The target is the S-adenosylmethionine decarboxylase proenzyme of a bacterium in the Patescibacteria group. Its site is a lysine-rich surface where β-strands meet helices and loops.

Target sequence: MTGLSSPTIHHYVALVKLKSLDNSPAFIRKAAQKIIKSLALTVVKKTSHLFYPQGVTLAYILSESHLLIHTWPEFNTVHIDLVICSYRGMSEFESSVKSAFSKGNIVSARIKEVNFEK

The binder is an antibody Fv with a heavy chain (HC) and a light chain (LC).

Starting design: VH: EVQLVESGGGLVQPGGSLRLSCAASGFTLTNAAMNWVRQAPGKGLEWVGEINSFDGDVTTHYAESVKGRFTISRDDSKNSLYLQMNSLKTEDTAVYYCARRLIVIVINEKPRPSDAPWGQGTTVTVSS VL: DIVMTQTPLSLSVTPGQPASISCKSSQSLLFLDGSSLLNWVLQKPGQSPQRLIYEASNRFSGVPDRFSGSGSGTDFTLKISRVEAEDVGVYYCMQIMSPDTFGQGTKLEIK

Computed backbone of the complex, before any changes:
Amino acid sequence: MTGLSSPTIHHYVALVKLKSLDNSPAFIRKAAQKIIKSLALTVVKKTSHLFYPQGVTLAYILSESHLLIHTWPEFNTVHIDLVICSYRGMSEFESSVKSAFSKGNIVSARIKEVNFEK
Amino acid sequence: EVQLVESGGGLVQPGGSLRLSCAASGFTLTNAAMNWVRQAPGKGLEWVGEINSFDGDVTTHYAESVKGRFTISRDDSKNSLYLQMNSLKTEDTAVYYCARRLIVIVINEKPRPSDAPWGQGTTVTVSS
Amino acid sequence: DIVMTQTPLSLSVTPGQPASISCKSSQSLLFLDGSSLLNWVLQKPGQSPQRLIYEASNRFSGVPDRFSGSGSGTDFTLKISRVEAEDVGVYYCMQIMSPDTFGQGTKLEIK
Repeated sequence: MTGLSSPTIHHYVALVKLKSLDNSPAFIRKAAQKIIKSLALTVVKKTSHLFYPQGVTLAYILSESHLLIHTWPEFNTVHIDLVICSYRGMSEFESSVKSAFSKGNIVSARIKEVNFEK
Repeated sequence: EVQLVESGGGLVQPGGSLRLSCAASGFTLTNAAMNWVRQAPGKGLEWVGEINSFDGDVTTHYAESVKGRFTISRDDSKNSLYLQMNSLKTEDTAVYYCARRLIVIVINEKPRPSDAPWGQGTTVTVSS
Repeated sequence: DIVMTQTPLSLSVTPGQPASISCKSSQSLLFLDGSSLLNWVLQKPGQSPQRLIYEASNRFSGVPDRFSGSGSGTDFTLKISRVEAEDVGVYYCMQIMSPDTFGQGTKLEIK
């Protein structure tokens, strides 16, 4: 009954506090691309938005998933939301986040896998 | 097993120079953020400066009281941190500590504070 | 720079009695998840500083549970429920946002 089994969803979120956040769209795009490359993800479409007073949002539609990145430069903070249907583990996700913001120098991070079933 | 050991302290005249060393064991400085902190006799802890190095890029920052006179550097081959102190003043008299900066990663509500040791300190006395 | 202000600067306590130390920051230390980036360290006589509390309220491994941290944003408290002889030393709050800065220290003595 493969047609009756639920799709497997892997949902990771990270809230990263940096000592100094480079909030330029170019830097944030490079950070997202490091995550995408590290996790071997395929981008289908991408878009971005600059918010008042200064936050950046990047959105990537992936072949079977999405990646969202939001910044709060006034708090030197980045939020990352990744949903994928193919397996990537927590340790892989954590490593991708740490590599993406190495120049910003992580102070603290809160990383979770969101699980709706036990 | 993670340790920091400072050395190079001593007596120096005002206007002189001194270089402090901090040897790290149990971790590599290449991927660590490090602080220098000092404590004048009978006084509290005072941050002196930091060095951060990730992916070959190195940044340093200094307290205003030492900016332009002190330089933090690192030798990855010796896993050692240095504080070069020039144009020393009597106010620079202190015990100098190196310390690894604490980083806290919380995974699924389980906090993982980094090993963040302090060295035992080395004494610098600036006196005529 | 974020200024950290401790009160009292000196505290003399009878063994077995509680102690309380206040720390105030000139700016909010809140992280977006509601935690505060405030640490407590203890420097015992003749020793280098040792870490007690991180993120305002979490004890480091090996720290006795008579030590507790509380507070959020700009106002923080370290409490010792029953002071013991080995608790003597100078207690510092420190913030880790940018750059790291310390309170003036609170010297704890036994009566």

All structures and binding outcomes here come from computation, not from laboratory measurement. Numbering is sequential along each chain, and residues without an HC or LC label belong to the target. Each variant is compared with the baseline, the best design so far.

We begin with HC N52G in CDR-H2, where the asparagine only grazes Asn105. The variant is predicted to outperform the starting design and becomes the baseline. The glycine lies just within reach of Gly104. Elsewhere, HC Ile105 gains packing against Ile111 and LC Phe31 against Ser108 and Arg110, while LC Asp100 loses its salt bridge to Lys19. Removing a little-used polar side chain may let the interface resettle.

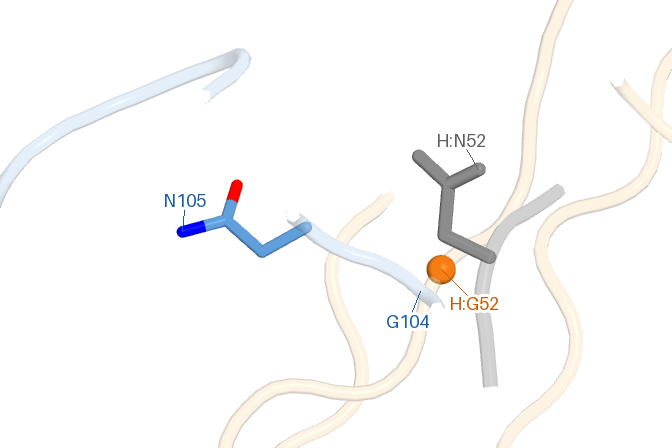
HC N52G near target Gly104 and Asn105, with the old side chain in gray, the new in orange and target residues in blue. Each close-up shows one of several predicted models, with close polar atoms joined by dashes; some don't hold up in repeat predictions, and the text doesn't count them.

HC I105K replaces a CDR-H3 isoleucine that rests against Lys98, Ala109 and Ile111. Predicted affinity stands far below that of the baseline, so the isoleucine stays. No reliable bound arrangement emerges. A likely cause is that lysine brings positive charge into nonpolar packing, right beside Lys98.

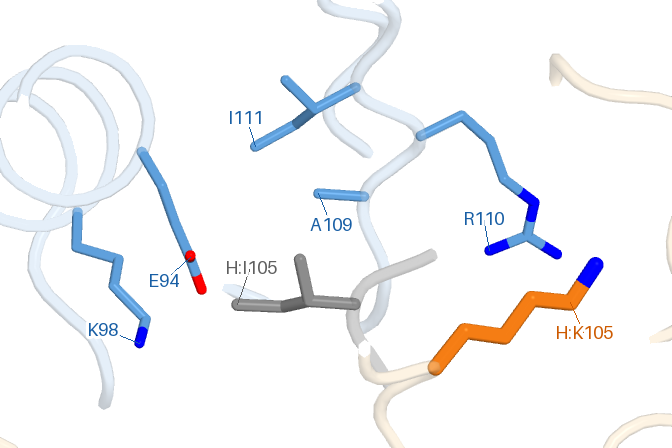
HC I105K with target Glu94, Lys98, Ala109 and Ile111.

The next variant pairs HC S53T in CDR-H2 with LC S98G in CDR-L3. The HC serine brushes Ser102, Gly104 and Asn105, and the LC serine brushes Lys19. Together the replacements produce essentially no net change in modelled binding, and neither is kept. HC Thr53 makes a backbone hydrogen bond to Ser102, while LC Gly98 remains marginal. Neither serine side chain seems to contribute much.

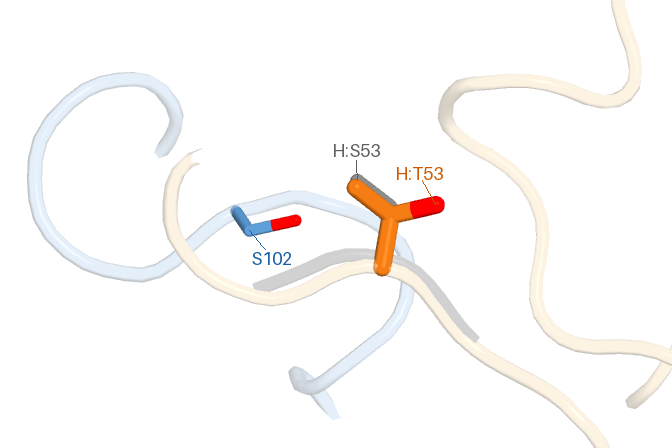
HC S53T beside target Ser102.

HC E109N alters a CDR-H3 glutamate that forms a salt bridge with Lys112. The variant's predicted grip is about as tight as before, and the baseline is unchanged. Asparagine hydrogen-bonds to the same lysine, which suggests that a neutral polar partner is enough here.

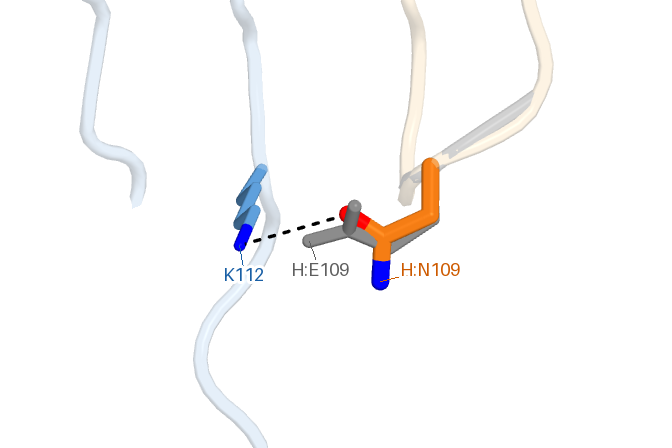
HC E109N beside target Lys112.

HC V104S changes a CDR-H3 valine whose backbone hydrogen-bonds to Ser108 and Ala109, within a stretch that pairs with the target's strand. The binder is predicted to underperform the baseline by a wide margin, and valine is retained. The variant cannot be placed on the target with confidence. Serine offers the same backbone groups, but valine's β-branched, nonpolar side chain probably helps hold them in an extended shape.

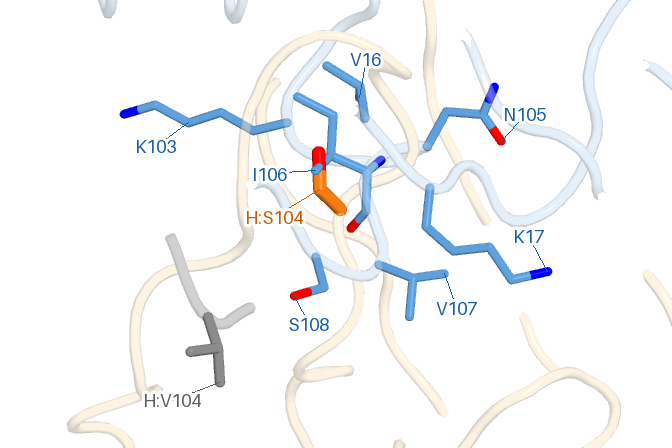
HC V104S with target Lys17, Ile106, Val107 and Ser108.

In CDR-L3, LC I96M replaces an isoleucine lying against Val107. Computed affinity stands roughly level with the baseline's, and the replacement is set aside. Methionine makes only glancing contact with Val107, so close packing here appears dispensable.

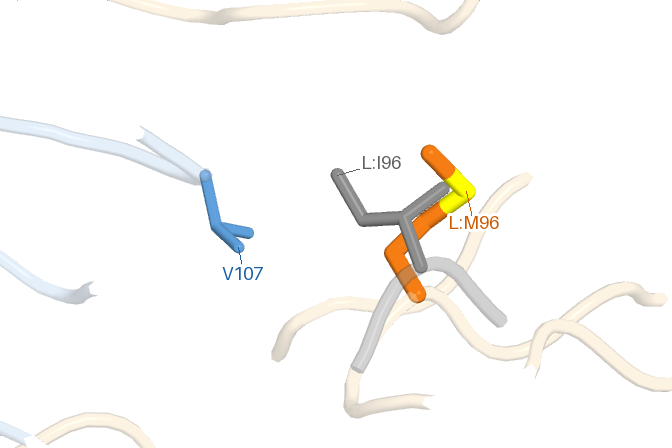
LC I96M beside target Val107.

HC F54Y adds a hydroxyl to a CDR-H2 ring that contacts Asp22, Phe27 and Asn105. Introduced into the baseline, it produces a gain in predicted binding and is carried forward. Of those partners, tyrosine keeps only Phe27, so the contacts do not explain the gain.

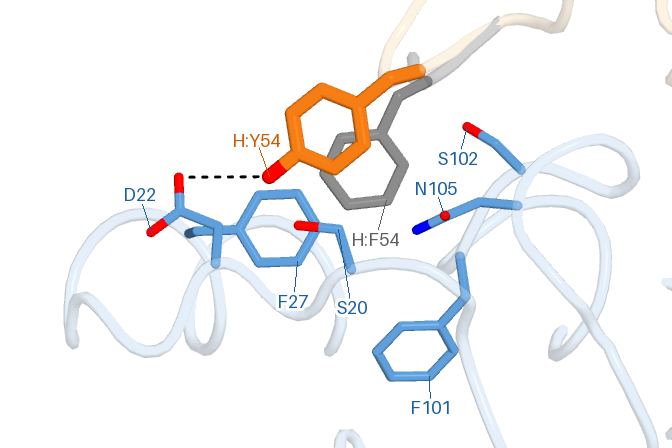
HC F54Y with target Asp22, Phe27, Ser102 and Asn105.

HC G52Y puts a large ring where glycine now has no consistent contact with the target. The modelled grip is tighter than before, making this variant the baseline. HC Tyr52 lies against Ser102 and Asn105, and HC Glu50 gains a hydrogen bond to Asn105. HC Tyr54 moves from Phe27 to the helix residues Lys98 and Ser99, while HC Asp55 gives up a salt bridge to Lys30. The new ring plausibly covers surface that neither asparagine nor glycine could. Notice that a position can benefit from losing one side chain and benefit again from gaining another.

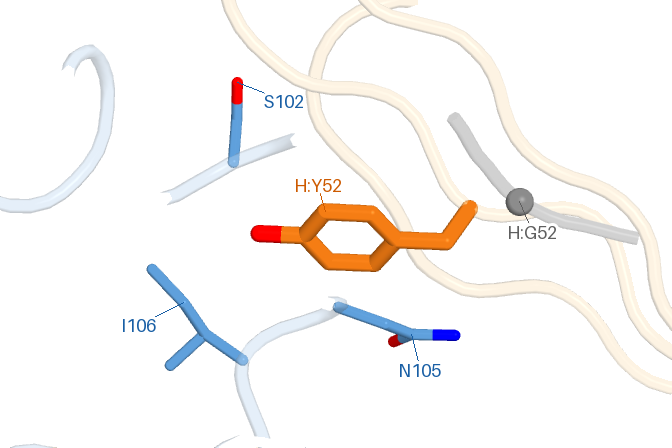
HC G52Y with target Ser102, Asn105 and Ile106.

HC Y52R exchanges that ring, seated on Ser102 and Asn105, for arginine. The binder is expected to underperform the baseline severely, so tyrosine stays. There is no dependable model of this complex. Losing the ring's packing while adding positive charge near Lys19 and Lys103 is a plausible explanation.

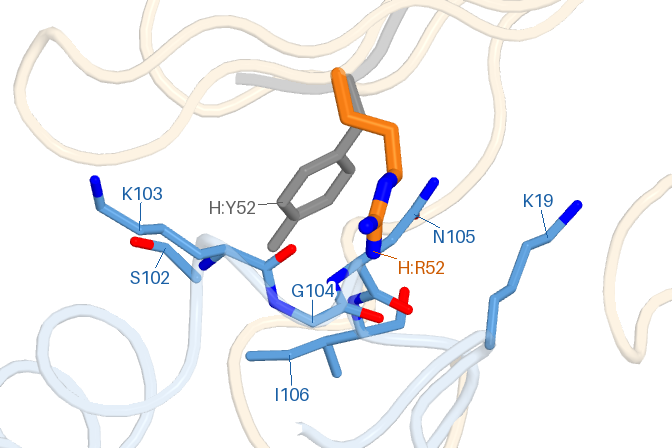
HC Y52R with target Lys19, Ser102, Lys103 and Asn105.

Now consider HC Y54D together with HC V104L. The tyrosine covers Lys98, Ser99 and Ser102, and the valine's backbone bonds to Ser108 and Ala109. Predicted affinity falls far below the baseline's, and both replacements are dropped. HC Asp54 hardly reaches Ser102 and Asn105, and neighboring CDR-H2 hydrogen bonds to Ser99, Ser102 and Asn105 disappear. HC Leu104 still pairs with the strand, at Val107 and Ala109. This points toward the missing ring, although leucine's weaker strand preference may also matter.

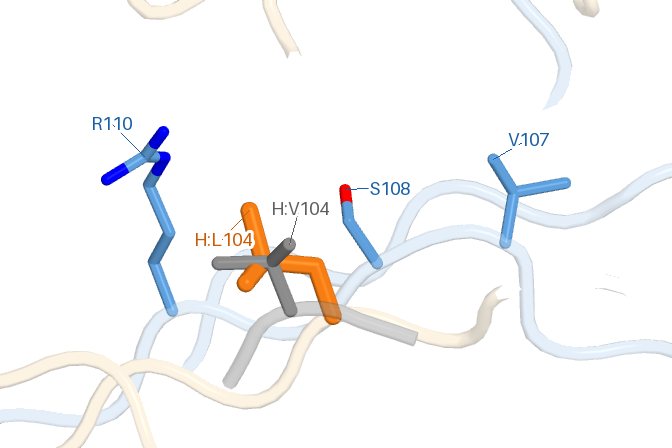
HC V104L with target Val107, Ser108 and Arg110.

HC E109N returns alongside LC F31Q in CDR-L1. The glutamate pairs with Lys112, while the phenylalanine spreads over Leu15, Val16, Lys17, Ser108 and Arg110. The combination produces a gain in computed binding, and both replacements enter the baseline. HC Asn109 hydrogen-bonds to Lys112, LC Gln31 retains only Lys17, and HC Val104 adds backbone pairing with Val107. Since HC E109N alone made little difference on an earlier baseline, the glutamine may be giving CDR-H3 room to settle, but it is never tested separately.

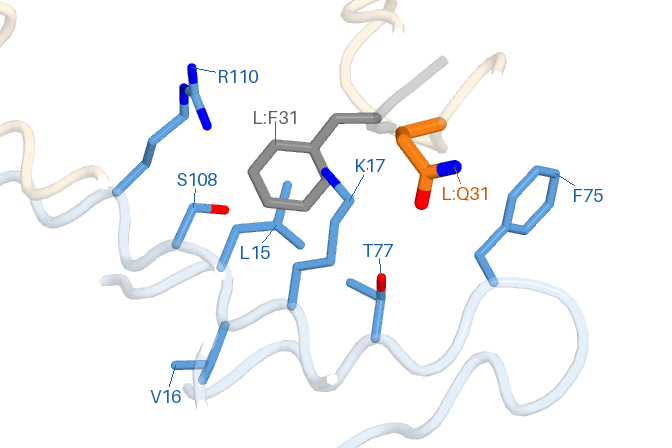
LC F31Q with target Leu15, Val16, Lys17, Ser108 and Arg110.

HC I105T changes the CDR-H3 isoleucine that now leans on Lys98. The predicted grip is far looser than before, and the baseline holds. No trustworthy binding geometry is found. Threonine preserves β-branching and carries no charge, so this result and the lysine variant together suggest a need for nonpolar bulk.

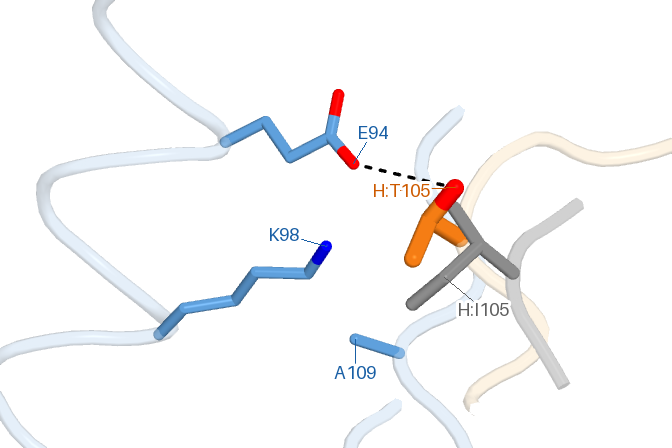
HC I105T with target Glu94, Lys98 and Ala109.

Another variant combines HC Y52D with LC D33G. The tyrosine contacts Ser102, Asn105 and Ile106, while the CDR-L1 aspartate touches Leu15 and forms salt bridges with Lys17 and Arg110. The binder is predicted to underperform the baseline greatly and is not kept. HC Asp52 rests on Gly104 instead, HC Tyr54 leaves Lys98 and Ser99, and LC Gly33 cannot form either salt bridge. The lost ring, the lost charge pairing or both could be responsible.

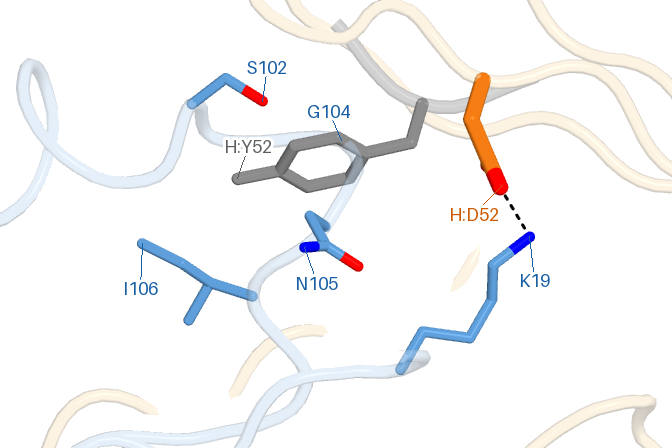
HC Y52D with target Ser102, Gly104, Asn105 and Ile106.

HC D57E lengthens a CDR-H2 aspartate that forms a salt bridge with Lys34, hydrogen-bonds to Ser102 and lies against Ser102 and Lys103. Modelled affinity stands about level with the baseline's, so aspartate remains. Glutamate keeps the packing without the two polar bonds, suggesting that they add little net benefit.

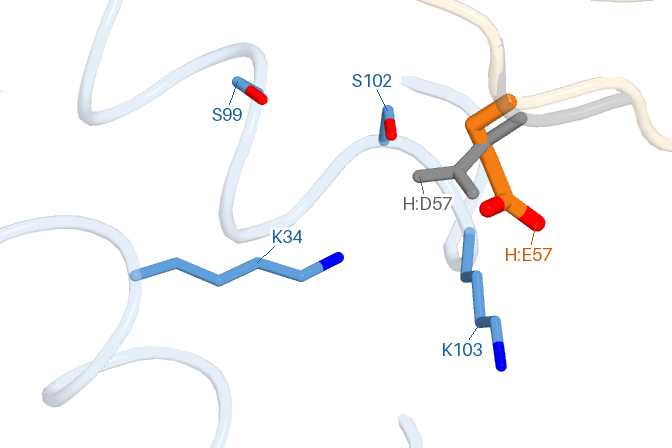
HC D57E with target Lys34, Ser99, Ser102 and Lys103.

The best design overall carries HC N52Y, HC F54Y, HC E109N and LC F31Q, and is predicted to bind far better than the start.

Final design: VH: EVQLVESGGGLVQPGGSLRLSCAASGFTLTNAAMNWVRQAPGKGLEWVGEIYSYDGDVTTHYAESVKGRFTISRDDSKNSLYLQMNSLKTEDTAVYYCARRLIVIVINNKPRPSDAPWGQGTTVTVSS VL: DIVMTQTPLSLSVTPGQPASISCKSSQSLLQLDGSSLLNWVLQKPGQSPQRLIYEASNRFSGVPDRFSGSGSGTDFTLKISRVEAEDVGVYYCMQIMSPDTFGQGTKLEIK

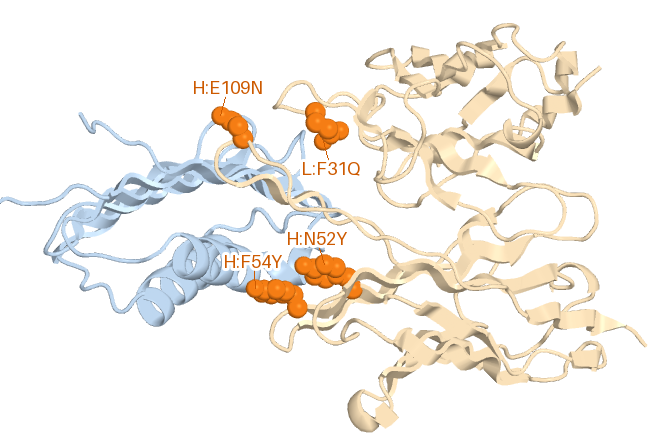
The final complex, with the target in pale blue, the binder in pale orange and side chains that differ from the start as orange spheres.

For this target, the predictions favor a CDR-H3 whose backbone pairs with Val107, Ala109 and Ile111 through HC Val104, HC Val106 and HC Asn108. They prefer nonpolar, β-branched side chains in that stretch, with valine at HC 104 and isoleucine at HC 105. In CDR-H2 they favor tyrosines at HC 52 and HC 54, covering the helix and loop from Lys98 to Ile106. Glutamine at LC 31 with asparagine at HC 109 is favored as a pair. The modelled interface also matches the target's positive charges with LC Asp33, LC Glu55 and LC Asp100, though no variant isolates their contributions.

Modest changes appear tolerated at HC 53, HC 57, LC 96 and LC 98. The predictions argue against positive charge at HC 52 or HC 105, and against small polar residues at HC 104 or HC 105. Aspartate in place of either tyrosine also looks unfavorable, with the caution that this evidence comes from paired replacements.